The target is a PTS EIIA type-2 domain-containing protein from a candidate division WOR-3 bacterium.

Target sequence: MNLRDIVLPELAFDAPPVGTQEQLFDLIADRLLTAGITTDHDSLIEGFRKREELCSTGVGHGVALPHSATDAVDRIIVVVTRVNPALDWHARDNEPVSLVVALISPPSLYSVYLQVLAALARALHLEPVRRLALNAPTAADAAKIIATIAQKQEEGTEGLIEPVC

Starting nanobody, numbered sequentially rather than by an antibody scheme: EVQLVESGGGLVQPGGSLRLSCAASGFTSDYDEDSWVRQAPGKGLEWVSYIIIEIGITNYADSVKGRFTISRDNSKNTLYLQMNSLRAEDTASYYCARQEIASNPDPVWGQGTLVTVSS

Predicted starting complex, target first:
Amino acid sequence: MNLRDIVLPELAFDAPPVGTQEQLFDLIADRLLTAGITTDHDSLIEGFRKREELCSTGVGHGVALPHSATDAVDRIIVVVTRVNPALDWHARDNEPVSLVVALISPPSLYSVYLQVLAALARALHLEPVRRLALNAPTAADAAKIIATIAQKQEEGTEGLIEPVC
Amino acid sequence: EVQLVESGGGLVQPGGSLRLSCAASGFTSDYDEDSWVRQAPGKGLEWVSYIIIEIGITNYADSVKGRFTISRDNSKNTLYLQMNSLRAEDTASYYCARQEIASNPDPVWGQGTLVTVSS
Repeated sequence: MNLRDIVLPELAFDAPPVGTQEQLFDLIADRLLTAGITTDHDSLIEGFRKREELCSTGVGHGVALPHSATDAVDRIIVVVTRVNPALDWHARDNEPVSLVVALISPPSLYSVYLQVLAALARALHLEPVRRLALNAPTAADAAKIIATIAQKQEEGTEGLIEPVC
Repeated sequence: EVQLVESGGGLVQPGGSLRLSCAASGFTSDYDEDSWVRQAPGKGLEWVSYIIIEIGITNYADSVKGRFTISRDNSKNTLYLQMNSLRAEDTASYYCARQEIASNPDPVWGQGTLVTVSS
């Protein structure tokens, strides 16, 4: 697993003001459509919606890890976006979300998908990672910080830890 | 076992230049946040700049952009702050700090070096 090939700085963006999770999911899907990674905008959004209906993907401290299982992509992709003003994500700590790290994957890659999700959750649990990502000069820089530190932690860590939901 | 030591502070005239150094020992990480933070007399701490080792990302406070440059010589494990076009308001004690990004430890701080910008 190489997170530097999965967390794509070129897809990272600072979102225009949005009022809802659905609006942000539209922007993420549009990003992938414009990049030529997918032709199925609606399937991406449906995957995000279905996952959020189970429980919030907010992991606390202003961070969310939404994820979509969909055949609209043929590989695992992570899109980092920064949101200002922060969005209500119904996170357990009641903090609105300013940093969104969205994971998109074909259902057939479920095992690797869980490894990526766990690695991202571990990295985003670290206060320096959240702070540096939010304060990075660009969204692409934020993506590089997240990918690099998540990769370093996985190289120093033996077990796999699944995210809580 | 981990230590940061600043040097290079002193008295300088407005418009002048100064280079601060921060020598690090006992560190083994490639992914540290190295920072400069300053404290003017009677004031609180003000973050000045950071560099993230091996990622190559730098950032600056608005008050110093274009005048200060952070850099690091990895072979010497030494952080630098090049300060140009110094102003009276840059008078402060300057501290370097290092935090390993891949964990949640407290930052390690140096002892500080005094910079006085005065005629």

Every structure and every effect on binding described here is a computer prediction, not a measurement.

Q: What does Ile57Phe/Gln99Glu/Ser103Glu/Asn104Leu do to the starting design?

A: Ile57, in the binder's CDR2 loop, rests against the target's Pro137, Asp141 and Ile145. In CDR3, Gln99 touches target Pro128 and hydrogen-bonds to Arg131, Ser103 grazes target Leu126 and Pro128, and Asn104 lies against target Leu126 while hydrogen-bonding to the Glu127 backbone. The variant comes out far behind in the prediction. It cannot be placed reliably on the target, so its contacts are unknown. Crowding at position 57 or the loss of Asn104's polar side chain could be responsible.

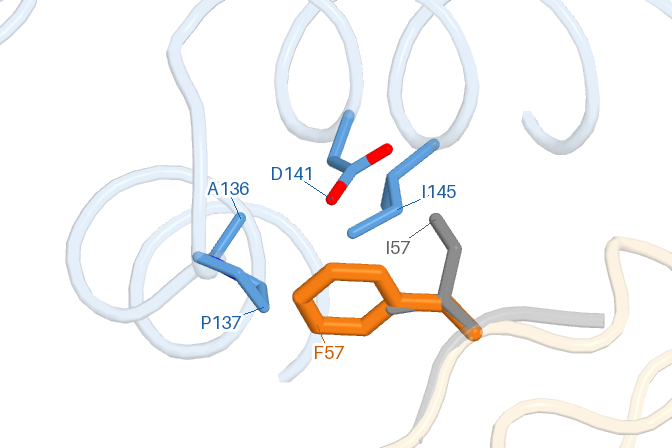
Ile57Phe, laid onto the earlier design's pose near target Pro137, Asp141 and Ile145, with the old side chain gray, the new one orange and target residues blue. The close-ups each come from a single predicted structure, whose polar contacts are dashed; the text goes by what most predictions agree on, which may be fewer bonds.

Q: How does Tyr31Trp/Ile57Asn/Asn59Tyr fare?

A: Tyr31, in CDR1, lies along a target helix at Thr148, Ile149 and Lys152. Ile57 covers target Pro137, Asp141 and Ile145, while its CDR2 neighbor Asn59 touches target Pro137 and hydrogen-bonds to the Asn135 backbone. The calculation strongly disfavors this set, leaving the starting design as the current lead. No dependable pose emerges. A polar asparagine may suit the largely nonpolar patch under position 57 poorly, though either new ring could also interfere.

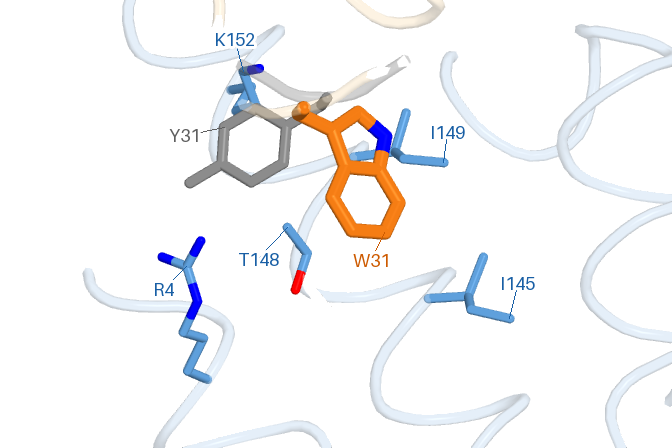
Tyr31Trp beside target Thr148, Ile149 and Lys152.

Q: What happens with Ile57Arg/Thr58Ala/Asn104Ala?

A: Ile57 sits on target Pro137, Asp141 and Ile145, and adjacent Thr58 only brushes that proline. Asn104 meets target Leu126 and the backbone of Glu127. This trial comes out far behind the current lead and is dropped. The binder's placement is uncertain. Arginine could in principle pair with target Asp141, but giving up a compact hydrophobic side chain, along with Asn104's amide, may cost more.

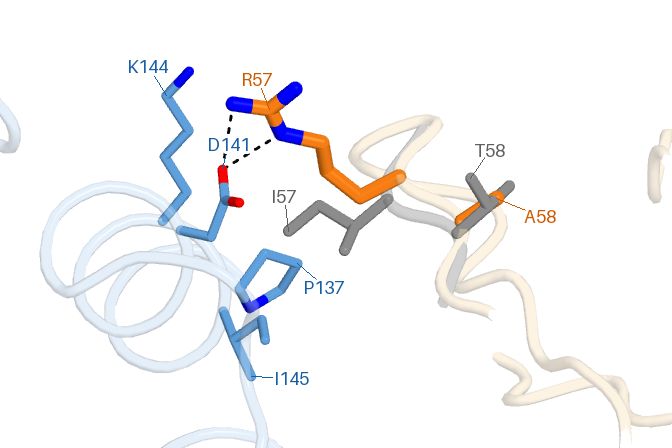
Ile57Arg/Thr58Ala near target Pro137, Asp141, Lys144 and Ile145.

Q: What comes of Tyr31Val/Glu33Val/Ala102Asp?

A: In CDR1, Tyr31 contacts target Thr148, Ile149 and Lys152, and Glu33 forms a salt bridge with target Arg131 while touching Leu132. Ala102, in CDR3, leans on target Lys152 and hydrogen-bonds through its own backbone to target Gln153. The combination is strongly favored by the calculation and becomes the current lead.

Val31 still touches target Ile149 and Lys152. Val33 gives up the salt bridge but stays on target Leu132, which the binder's Ile52 releases. Asp102 keeps the backbone bond and lies against target Ile149. Valine may suit the nonpolar leucine better than glutamate does, and aspartate may benefit from the nearby lysine, but no single change can be credited.

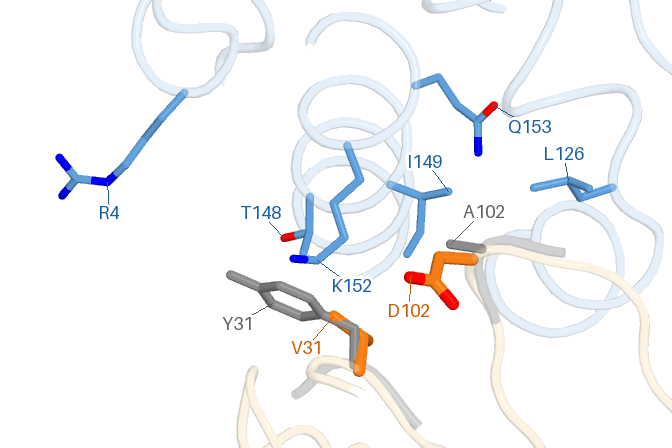
Tyr31Val/Ala102Asp with target Thr148, Ile149, Lys152 and Gln153.

Q: How does Ile55Arg/Ser103Ile compare with the current lead?

A: Ile55, in CDR2, presses against target Ile145 and Thr148, whereas Ser103 scarcely reaches target Leu126 and Pro128. In the prediction the pair comes out far behind, and neither change is kept. There is no trustworthy pose to inspect, but a long, charged arginine is plausibly a poor partner for target Ile145, especially with positive Lys144 next to it.

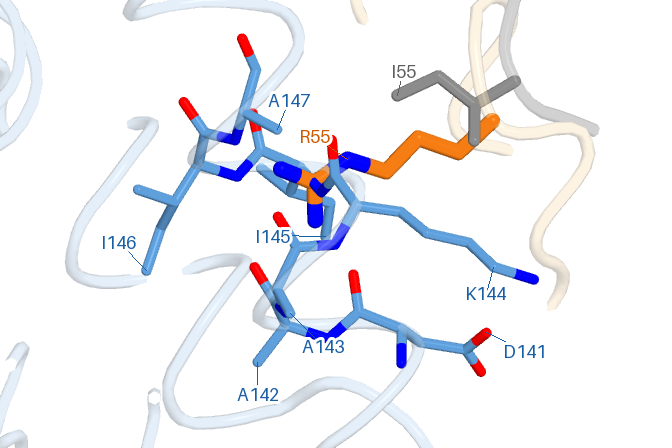
Ile55Arg, laid onto the earlier design's pose near target Asp141, Lys144 and Ile145.

Q: What about Ile55Pro?

A: This replaces the same isoleucine, the one on target Ile145 and Thr148. The calculation disfavors it, so the current lead stands. Pro55 touches target Lys144 instead. Elsewhere, the binder's Glu54 gains a salt bridge with target Arg4, and its Ile52 and Asn104 settle against target Leu132 and Leu126, respectively. These gains apparently do not make up for the lost packing on the helix.

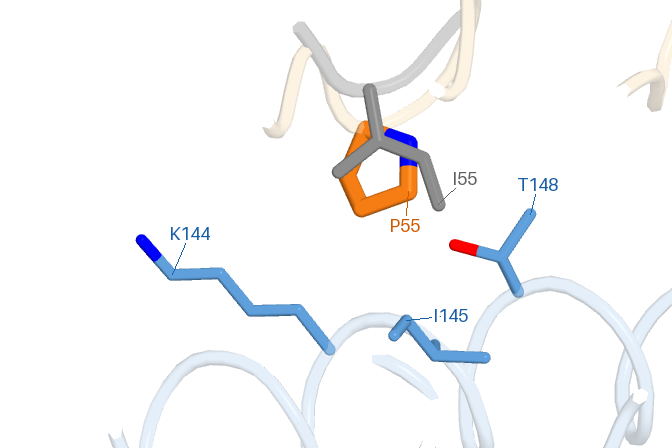
Ile55Pro beside target Lys144, Ile145 and Thr148.

Q: What is the effect of Ser103Arg?

A: Ser103 has only glancing contact with target Leu126 and Pro128. The variant comes out about level in the prediction, and serine is retained. Arg103 merely skims target Leu126, while the binder's Asn104 picks up target Pro128. Position 103 probably lies at the rim of the interface, where a long side chain has room but adds little.

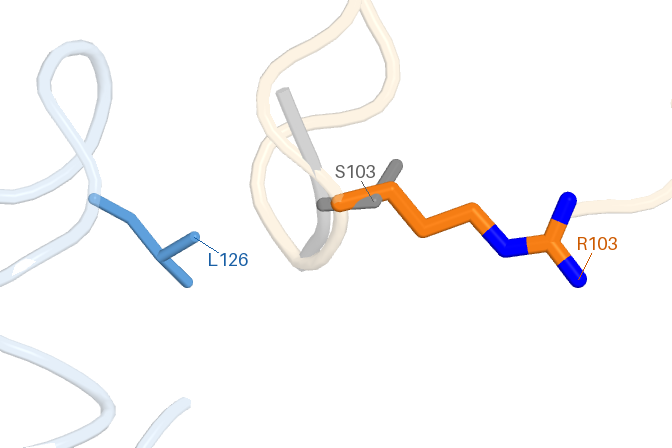
Ser103Arg near target Leu126.

Q: How does Ile55Tyr turn out?

A: An aromatic ring takes the place of the isoleucine lying against target Ile145 and Thr148. The change is heavily disfavored by the calculation and is discarded. No reliable binding arrangement is found. Tyrosine may be too large here, which would fit the results with long arginine and the milder setback with compact proline.

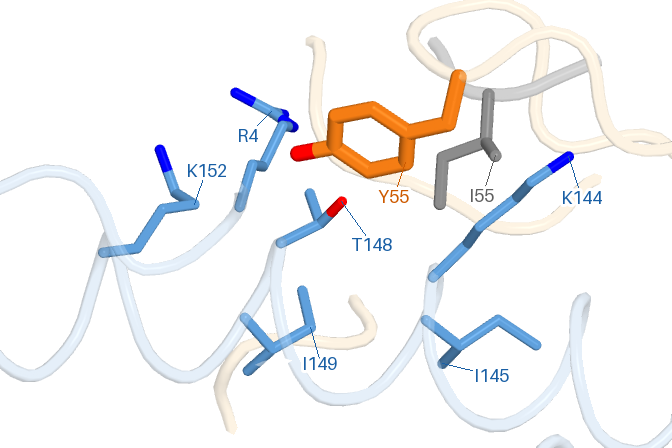
Ile55Tyr with target Arg4, Lys144, Ile145 and Thr148.

Q: What does Gly56Pro do?

A: Gly56 sits in CDR2 between Ile55 and Ile57 and has no lasting contact with the target. This variant comes out ahead in the prediction and becomes the current lead. Pro56 makes no steady contact either, so contacts do not explain the result. Exchanging flexible glycine for rigid proline may help hold the loop in a shape that presents its neighbors to the target.

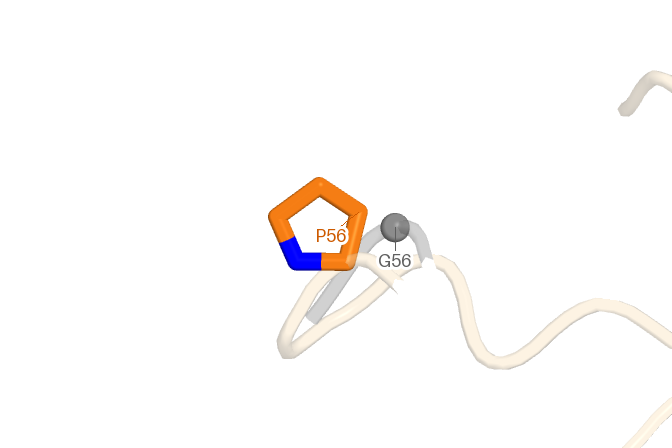
Gly56Pro, with no target residue close enough to be drawn.

Q: Where does Ile57Tyr leave the design?

A: Ile57 spans the target's Pro137, in a loop, and Asp141 and Ile145, in the following helix. With tyrosine there, the design comes out far behind, so isoleucine stays. The variant has no well-defined pose, but this single change shows that the position is sensitive in itself. Together with the variants carrying phenylalanine, asparagine and arginine, it suggests a need for a medium-sized aliphatic side chain.

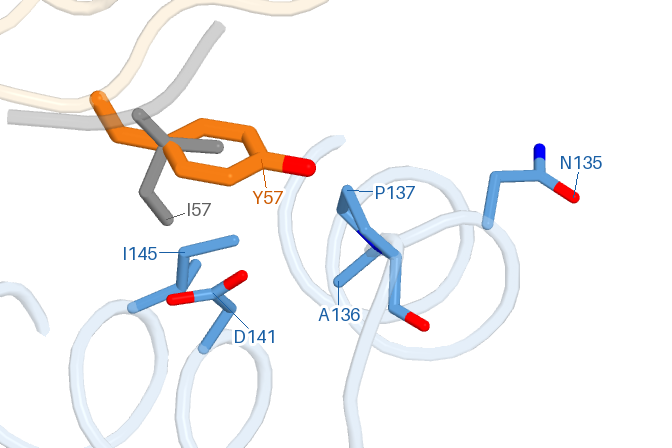
Ile57Tyr near target Asn135, Pro137, Asp141 and Ile145.

Q: What is the result of Val31Tyr/Gln99Glu/Ser103Thr?

A: In the current lead, Val31 touches target Thr148, Ile149 and Lys152. Gln99 rests on target Pro128 and hydrogen-bonds to Arg131, and Ser103 grazes target Leu126 and Pro128. The set is disfavored by the calculation and is not carried forward.

Tyr31 reaches the same residues as valine, and Thr103 just brushes target Pro128. Glu99 forms a salt bridge with target Arg131 but also sits near the like charge of target Glu127. Although Ile52 regains target Leu132, the binder loses Asp30's salt bridge to target Lys152, Ile101's contact with target Pro128 and Asp102's backbone bond to target Gln153. The larger tyrosine may displace its neighbors, though the trial does not isolate it.

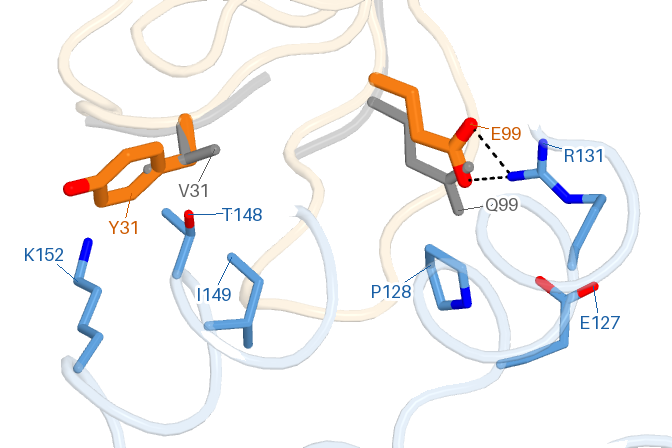
Val31Tyr/Gln99Glu with target Glu127, Arg131, Ile149 and Lys152.

Q: How does Ile55Pro/Gln99Glu/Ile101Leu/Pro105Ala fare?

A: Ile55 now lies on target Lys144, Ile145 and Thr148. In CDR3, Gln99 meets target Pro128 and Arg131, Ile101 nestles among target Pro128, Leu132 and Ile149, and Pro105 has no persistent contact. This variant comes out ahead in the prediction, and all four changes enter the current lead.

Pro55 and Leu101 keep their predecessors' partners, and Ala105 stays clear of the target. Glu99 again pairs with target Arg131 close to Glu127. Glu54 gains a salt bridge to target Arg4, while Asp102 loses its backbone bond to target Gln153. Ile55Pro was disfavored alone, but here it preserves the helix contacts, perhaps because Pro56 now shapes the loop. Gln99Glu has also appeared in disfavored sets, so context seems to matter, and the credit cannot be divided.

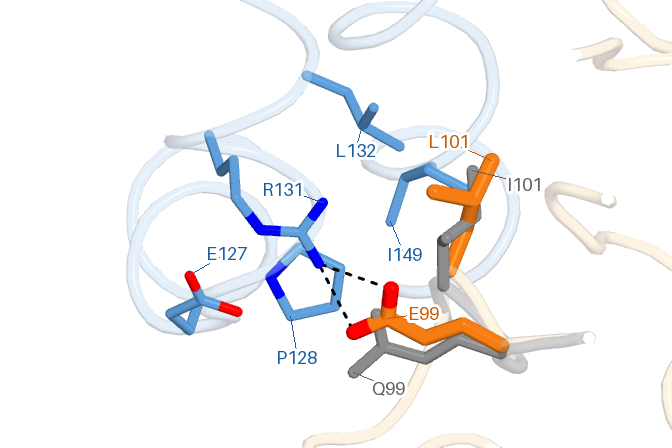
Gln99Glu/Ile101Leu among target Glu127, Pro128, Arg131, Leu132 and Ile149.

Q: What happens with Pro107Ala?

A: Pro107, near the end of CDR3, makes no sustained contact with the target. The calculation finds little to choose between the two designs, and proline remains. Ala107 does not engage the target either, which suggests that the interface depends little on this proline's rigidity.

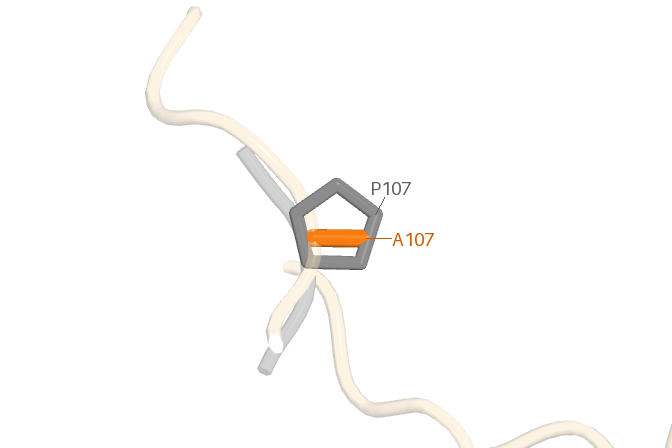
Pro107Ala, with no target residue near enough to show.

Q: What comes of Asn59Tyr?

A: Asn59 hydrogen-bonds to the backbone of target Asn135 and lies against Pro137. The variant comes out behind in the prediction, so asparagine is kept. Tyr59 loses the hydrogen bond and only skims the proline. The short amide probably has a reach and geometry suited to this target loop that the bulky ring cannot reproduce.

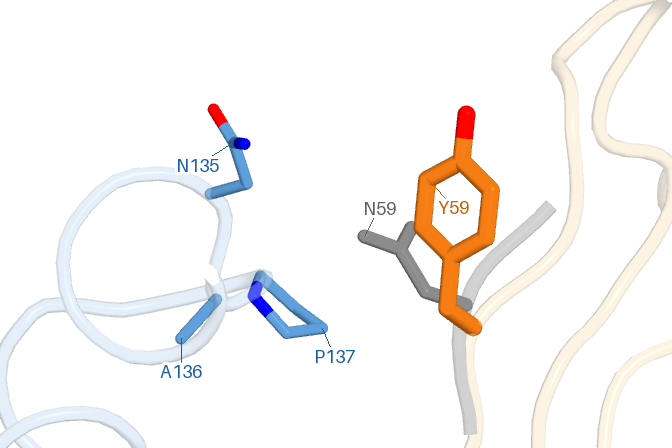
Asn59Tyr beside target Asn135, Ala136 and Pro137.

Q: What is the effect of Ile53Arg/Glu100Tyr?

A: Ile53, in CDR2, has no stable contact with the target, and Glu100, in CDR3, only grazes target Pro128. The pair is favored by the calculation and joins the current lead. Arg53 and Tyr100 engage the target no more than the old residues do, while the binder's Leu101 trades target Leu132 for Ile145. Direct contacts offer no clear explanation, although altered loop shape or a less negative binder could contribute.

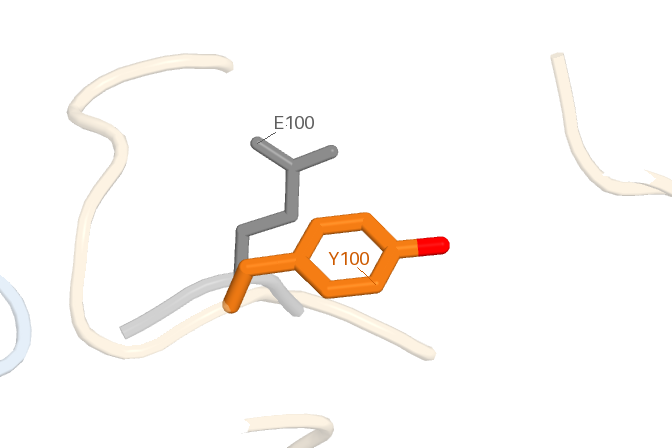
Glu100Tyr, with no target residue close enough to appear.

Q: Which design is best overall?

A: It carries Tyr31Val/Glu33Val/Ile53Arg/Ile55Pro/Gly56Pro/Gln99Glu/Glu100Tyr/Ile101Leu/Ala102Asp/Pro105Ala and comes out far ahead of the starting nanobody in the prediction, with a confidently modelled interface.

Final sequence: EVQLVESGGGLVQPGGSLRLSCAASGFTSDVDVDSWVRQAPGKGLEWVSYIIREPPITNYADSVKGRFTISRDNSKNTLYLQMNSLRAEDTASYYCAREYLDSNADPVWGQGTLVTVSS

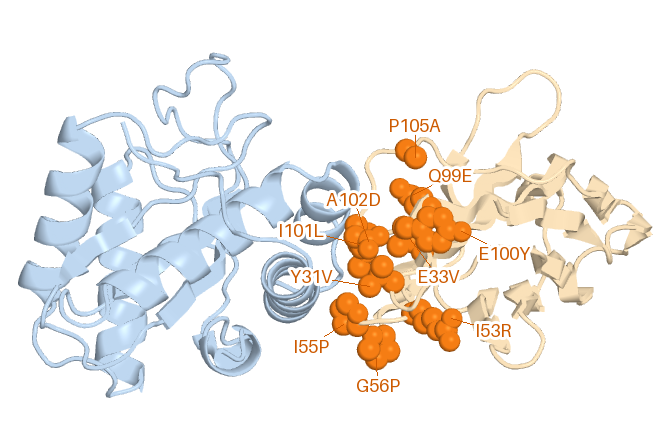
The whole final complex, with the target pale blue, the binder pale orange and side chains that differ from the start as orange spheres.

Q: What does this target want from a binder?

A: The predictions favor compact nonpolar side chains on the target surface formed by Pro128, Leu132, Pro137, Ile145 and Ile149. The binder supplies Val31, Val33, Ile52, Pro55, Ile57 and Leu101, with Tyr50 also resting on target Leu132. Proline at binder position 56 is favored without steady contact, whereas proline at 55 is favored only alongside other changes.

Around this core, the favored design places short amides on the target's backbone: Asn59 at target Asn135, and Asn104 at target His125 and Glu127. Its acidic side chains meet positive charges, with Asp30 and Asp102 at target Lys152, Glu54 at target Arg4 and Glu99 at target Arg131, though none of these salt bridges is tested in isolation.

The predictions argue against tyrosine at binder positions 55, 57 and 59, and every variant that gives up Ile57 comes out far behind. Arginine at 55 and replacements of Asn104 also look risky, although they appear only in combinations. Positions 103 and 107 seem more forgiving, accepting arginine and alanine, respectively, with little predicted effect.